# Editing a nanobody against a bacterial prolyl isomerase

The target is a bacterial peptidyl-prolyl cis-trans isomerase, or possibly one domain of it. The site combines a hydrophobic pocket, an acidic edge and neighbouring exposed strands.

Target: MSITTGKMVSIEYTLTLDNGDVADTNVGGDPLAFECGAGQIIPGLEKELEGLAEGDMKQVTVVPEEAYGAYVDEAVMDVPKSNVPEEGLSVGAYLQAQGEDGQILNGVITEIGDENVIIDFNHPLAGKTLTFDVKVLGVE

Starting nanobody: QVQLQESGGGLVQAGGSLRLSCAASGSPHIFKVWTWYRQAPGKQREWVATMEFPTKANYASSVEGRFTLSRDNAKNTVYLQMNSLKPEDTAVYYCNLLRYNDLYWGQGTQVTVSS

Co-folded model of the target and the binder:
Amino acid sequence: MSITTGKMVSIEYTLTLDNGDVADTNVGGDPLAFECGAGQIIPGLEKELEGLAEGDMKQVTVVPEEAYGAYVDEAVMDVPKSNVPEEGLSVGAYLQAQGEDGQILNGVITEIGDENVIIDFNHPLAGKTLTFDVKVLGVE
Amino acid sequence: QVQLQESGGGLVQAGGSLRLSCAASGSPHIFKVWTWYRQAPGKQREWVATMEFPTKANYASSVEGRFTLSRDNAKNTVYLQMNSLKPEDTAVYYCNLLRYNDLYWGQGTQVTVSS
Repeated sequence: MSITTGKMVSIEYTLTLDNGDVADTNVGGDPLAFECGAGQIIPGLEKELEGLAEGDMKQVTVVPEEAYGAYVDEAVMDVPKSNVPEEGLSVGAYLQAQGEDGQILNGVITEIGDENVIIDFNHPLAGKTLTFDVKVLGVE
Repeated sequence: QVQLQESGGGLVQAGGSLRLSCAASGSPHIFKVWTWYRQAPGKQREWVATMEFPTKANYASSVEGRFTLSRDNAKNTVYLQMNSLKPEDTAVYYCNLLRYNDLYWGQGTQVTVSS
């Protein structure tokens, strides 16, 4: 049975970045299960898994446009220190902010200056090329 | 869809250790960022530590060197090993999970450090 739209798919994977870092893996753990064609995984991976069957292995490279998107310089913001709670004022701290439409924005502090803080609201994988080593564990 | 369950909190004497766990249930997206926050009575919630990648963890300065993040891929669980605990570490500890564009929060686990 081949992976096609509507099939329930389970995979084992390791996600590696261009610098060699392993960004995620489920090897040794529970399979990742998803419905093909339902938008539950990034499109660049999903399209490369179509036609594969149980037991197949494939290395997939996904450009940012088909993964977590481009890195956006405008999502890096200079924020007055007074707008950041003092208890969360550390480089590497993850903060939540409310956007204009009420959506929750997730950002990380990258610099702390005398009067301001630089917060990066990009997704951690924005702008990154992703390499997946995939094994298809089941198709139903 | 995704549910987070913290455990491992409790009462401990200063200088002691605890290991907190946060287990995720459901079918989480491929990439996950795990964060711990804490909130002491009368204070705002503060960031404690984040694991963006299995080899990349960052810590608040108040806990660096004493707290260590790790993960168990087989159990879809992140751990916070807390050593050399101090009374100021007393708080409710919350697990947070960021996947694609969604945030999920646990209910919290109480940590109390007696002097």

Numbering is sequential along each chain, not by an antibody scheme. All structures and binding changes here come from computer prediction, not experiment.

At the start, the binder's CDR1 places I30 among target Y13, L32, I41 and F132, and F31 against target H123, P124 and L125. CDR2 reaches target A23 and Y94, while CDR3 meets target Y68, I104 and N106. Each step is compared with the parent, the best design so far.

## P54->E

P54->E in CDR2 gives a poorer predicted binder. The proline rests on target A23, whereas the glutamate loses that contact and sits near target D24, where charge repulsion is a plausible cost.

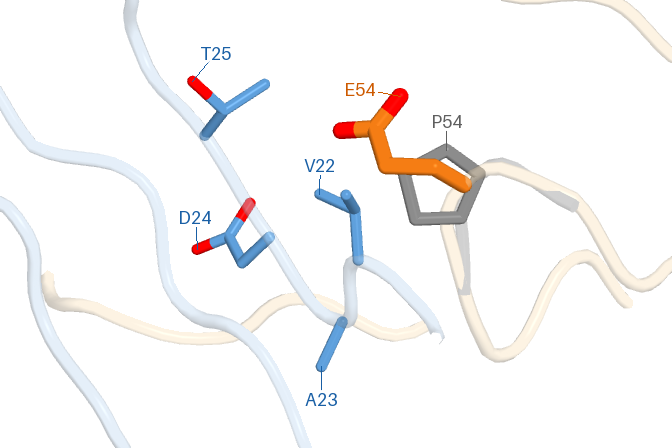
P54->E near target V22, A23, D24 and T25, with the old side chain gray, the new one orange and target residues blue. These views use one predicted model apiece and draw its polar contacts as dashes; the discussion ignores those that don't recur across predictions.

## Y100->R

Y100->R in CDR3 leaves predicted affinity about the same. Arginine keeps the tyrosine's contact with target Y68, reaches target P43 and hydrogen-bonds to the target's A67 backbone. Binder I30 loses its backbone bond to target Y13, perhaps offsetting those gains. The parent stays.

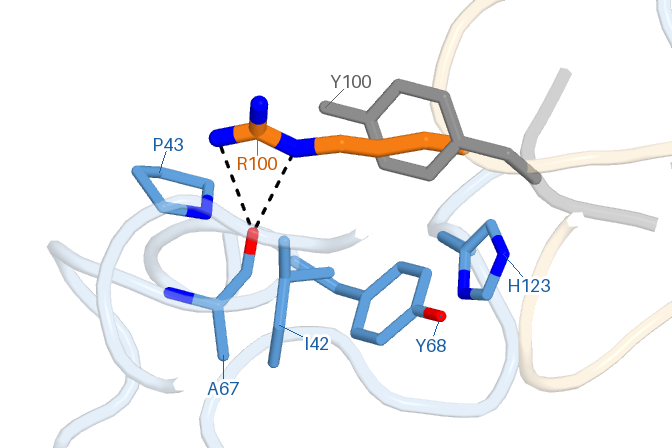
Y100->R beside target P43, A67 and Y68.

## P54->E/R99->Q/Y100->R

Together, P54->E/R99->Q/Y100->R are expected to enhance affinity, and this design becomes the parent. E54 is still near target D24, but now pairs backbone to backbone with target V22. R100 trades the tyrosine's contact with target Y68 for hydrogen bonds to target G39 and H123. Position 99 makes no lasting contact before or after.

Neither E54 nor R100 helps alone, and Q99 is never tested alone, so the credit belongs to the combination.

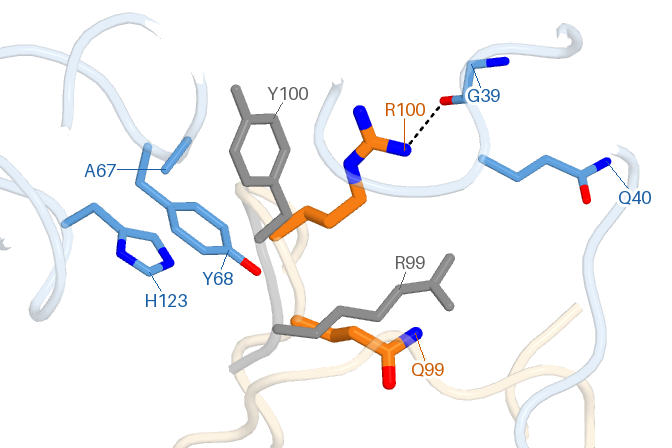
Y100->R and R99->Q with target G39, Y68 and H123.

## P28->L

The predicted effect of P28->L in CDR1 is positive, and it is carried forward. Both side chains only graze target L32, so local contacts do not explain the gain. Removing proline may let the loops settle differently: binder T55 gains hydrogen bonds to the target's V22 backbone, although some CDR3 contacts disappear.

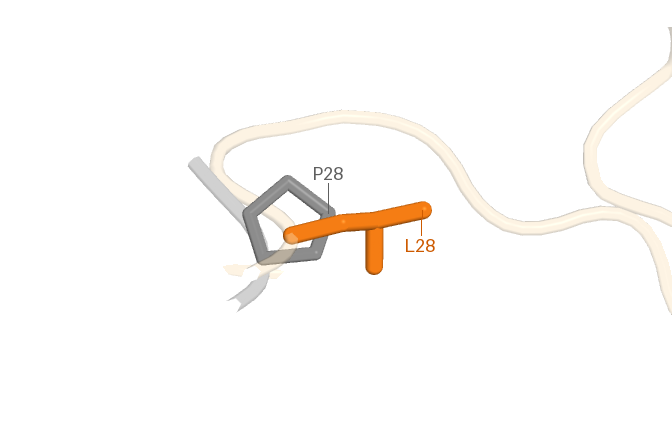
P28->L, with no target residue close enough to draw.

## F53->G

F53->G in CDR2 is expected to reduce affinity. The ring covers target L17, A23 and L125, while glycine only brushes A23. Binder E54 and T55 also lose their backbone pairing with target V22, suggesting that the ring helps seat the loop.

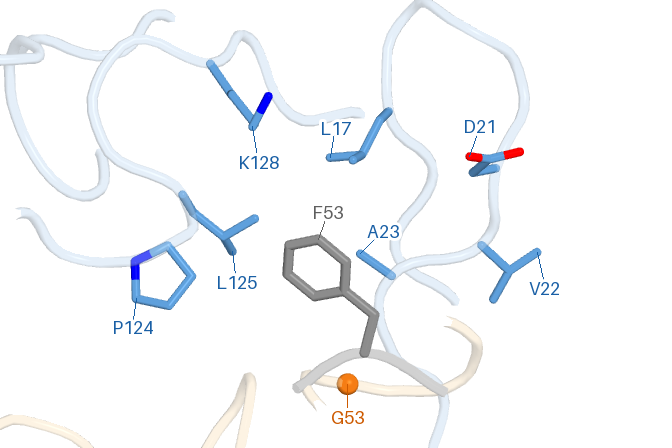
F53->G with target L17, A23 and L125.

## I30->V/T55->V/R100->L

I30->V/T55->V/R100->L makes a far poorer predicted binder. V30 stays in the pocket and touches target L15, but gives up target L32 and I41. V55 lets go of target V22, and L100 exchanges a hydrogen bond to target G39 for contact with target Y68. Any of these could contribute.

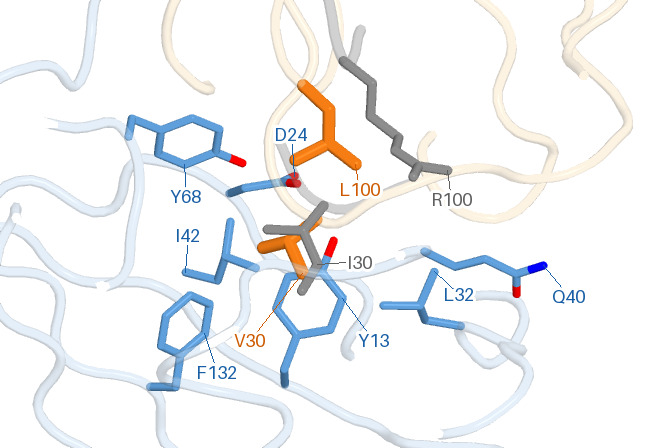
I30->V and R100->L with target Y13, L32, Y68 and F132.

## T55->V

On its own, T55->V has a negative predicted effect, smaller than that of the triple edit. Threonine lies against target V22 and hydrogen-bonds to its backbone, while valine makes no lasting contact. The two are similar in shape, so the hydroxyl probably helps hold CDR2 to this edge.

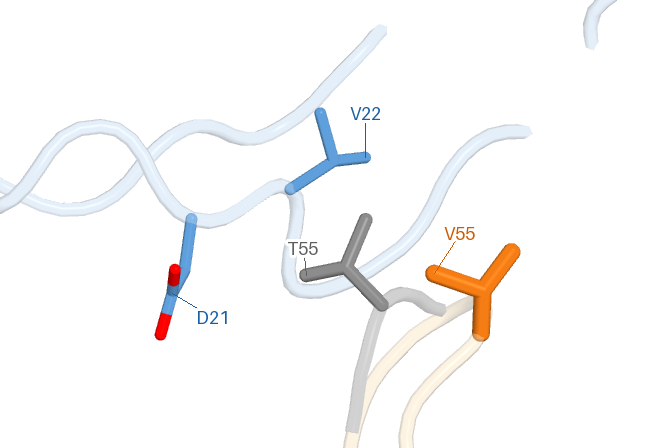
T55->V beside target D21 and V22.

## I30->A

I30->A is expected to reduce affinity sharply. Isoleucine fills the space among target Y13, L32, I41 and F132, and alanine hardly reaches its walls. More distant contacts go too, including binder K32's salt bridge to target D24, so I30 appears to anchor the whole pose.

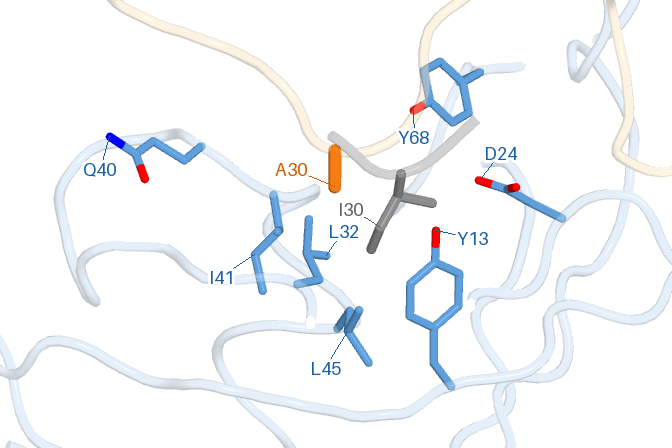
I30->A with target Y13, D24, L32 and I41.

## K32->Y/T50->Y/E52->L

The predicted effect of K32->Y/T50->Y/E52->L is strongly negative. In the parent, binder K32 pairs with target D24, T50 touches target Y94, and E52 hydrogen-bonds to that tyrosine. The variant cannot be placed reliably, so its contacts are unknown. Lost polar partners and crowding are both possible causes.

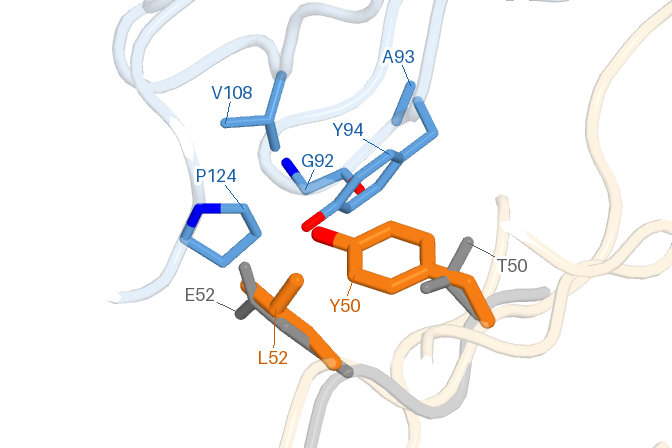
E52->L and T50->Y near target Y94 and P124, with the variant laid onto the parent's pose.

## F31->D/K32->L/F53->Y

F31->D/K32->L/F53->Y yields a much poorer predicted binder. D31 hydrogen-bonds to target H123 but abandons the phenylalanine's contacts with target A23, P124 and L125. Leucine at 32 forfeits the salt bridge to target D24. Y53 keeps the old ring's partners, which points toward the CDR1 edits without isolating either.

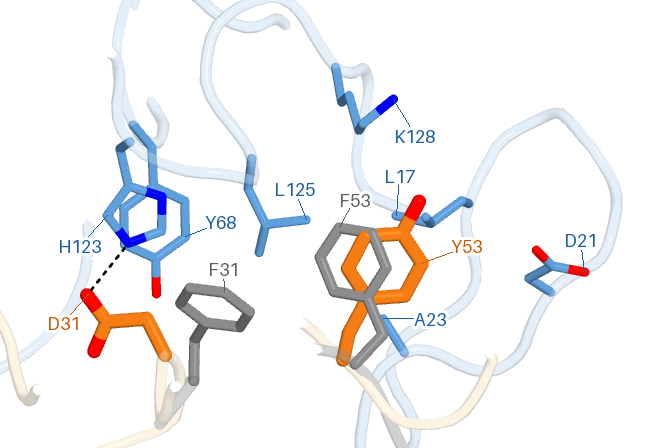
F53->Y and F31->D with target L17, A23, H123 and L125.

## F53->L

With F53->L, the predicted effect is negative. Leucine touches target D21 and A23 but misses L17 and L125, which the ring reaches. Binder T55 also releases target V22, so the shorter side chain may support CDR2 less well.

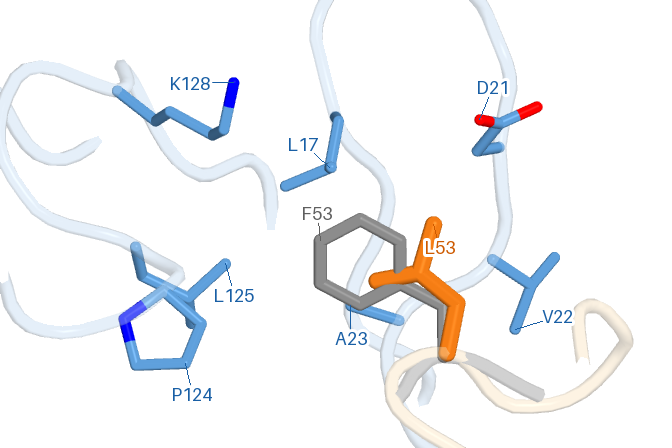
F53->L with target L17, D21, A23 and L125.

## I30->Y/E54->L/R100->T

I30->Y/E54->L/R100->T is a poorer predicted binder than the parent. Y30 keeps the pocket contacts and adds target I42 and Y68. L54 preserves the backbone pairing and removes the charge near target D24, but loses target T25. T100 drops the bond to target G39. The cause is unresolved, but extra pocket contacts do not guarantee a gain.

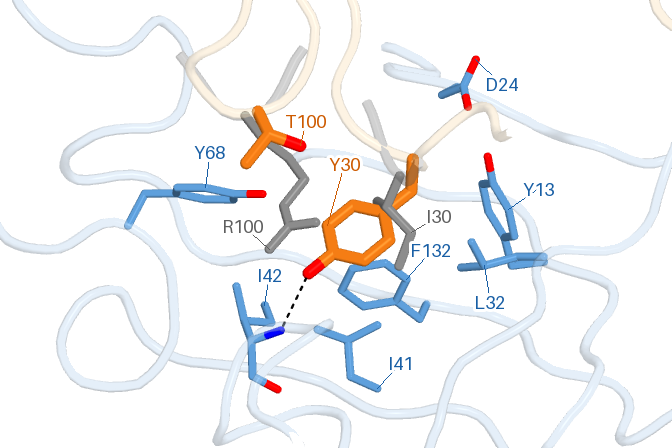
I30->Y and R100->T with target Y13, I41, I42 and Y68.

## L103->N

L103->N in CDR3 produces a better predicted binder and becomes the parent. Leucine simply leans on target N106, whereas asparagine hydrogen-bonds to it. A small amide probably suits this polar partner better.

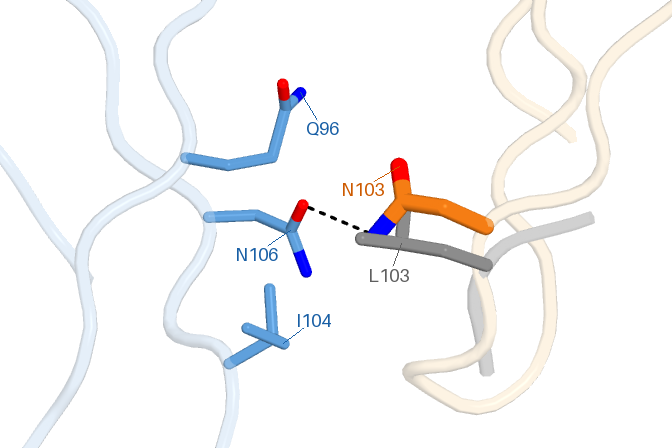
L103->N with target Q96, I104 and N106.

## F53->L

On the parent carrying N103, F53->L leaves predicted affinity essentially unchanged and is not kept. Leucine again misses target L17 and L125, but this time binder T55 keeps its hydrogen bonds to target V22. The ring's value may depend on how well the loop holds without it.

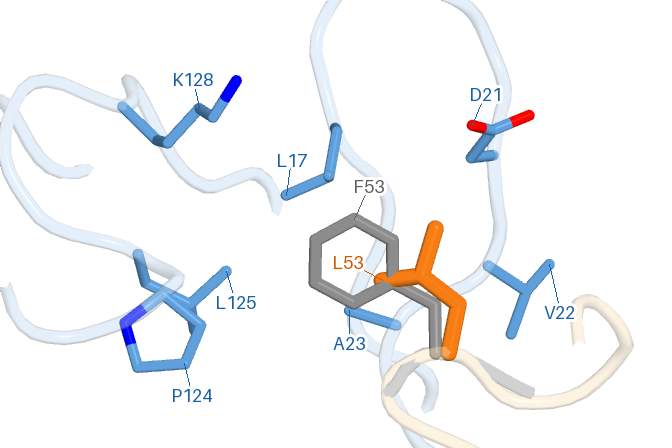
F53->L with target L17, V22, A23 and L125.

## L98->Q

L98->Q in CDR3 is expected to reduce affinity. Glutamine keeps the leucine's contact with target N106 and adds a hydrogen bond, so the contacts do not explain the loss. Burying a polar group here may cost more than the bond repays.

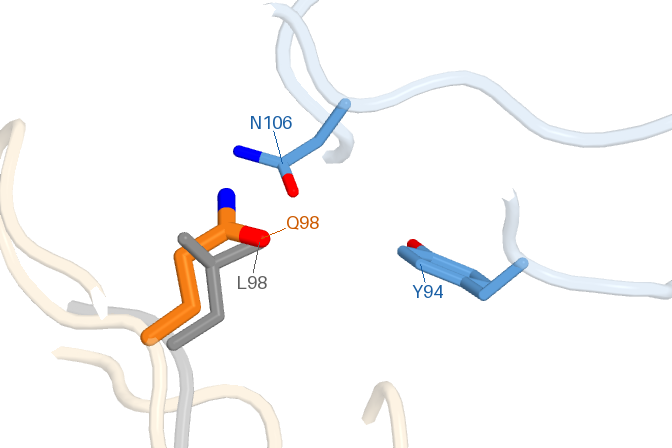
L98->Q with target Y94 and N106.

## The resulting design

The best design carries P28->L/P54->E/R99->Q/Y100->R/L103->N. It is a far better predicted binder than the start, with a confidently modelled interface.

Final nanobody: QVQLQESGGGLVQAGGSLRLSCAASGSLHIFKVWTWYRQAPGKQREWVATMEFETKANYASSVEGRFTLSRDNAKNTVYLQMNSLKPEDTAVYYCNLLQRNDNYWGQGTQVTVSS

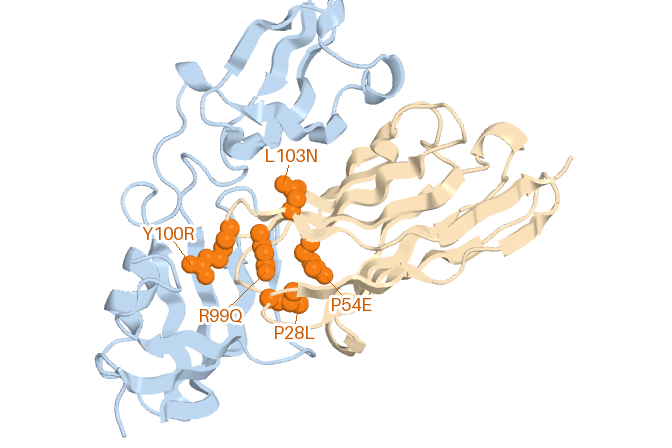
The final complex, with the target pale blue, the binder pale orange and changed side chains as orange spheres.

## What this target wants

The predictions favor a substantial hydrophobic side chain at binder position 30, with isoleucine filling the pocket of target Y13, L32, I41 and F132. Along the acidic edge, they favor T55 bonding to the target's V22 backbone and F53 covering target L17, A23 and L125, though leucine can match it in one background. Beside target N106, they favor an amide at binder 103 but leucine at 98. Leucine also beats proline at 28, and E54, Q99 and R100 are supported only as a set.

Binder F31 on the target's H123–L125 loop, K32 opposite target D24, and T50 and E52 against target Y94 look worth keeping, although they are only tested in groups. The edits to avoid are those that empty the pocket, strip the side chain from 53 or remove the hydroxyl at 55.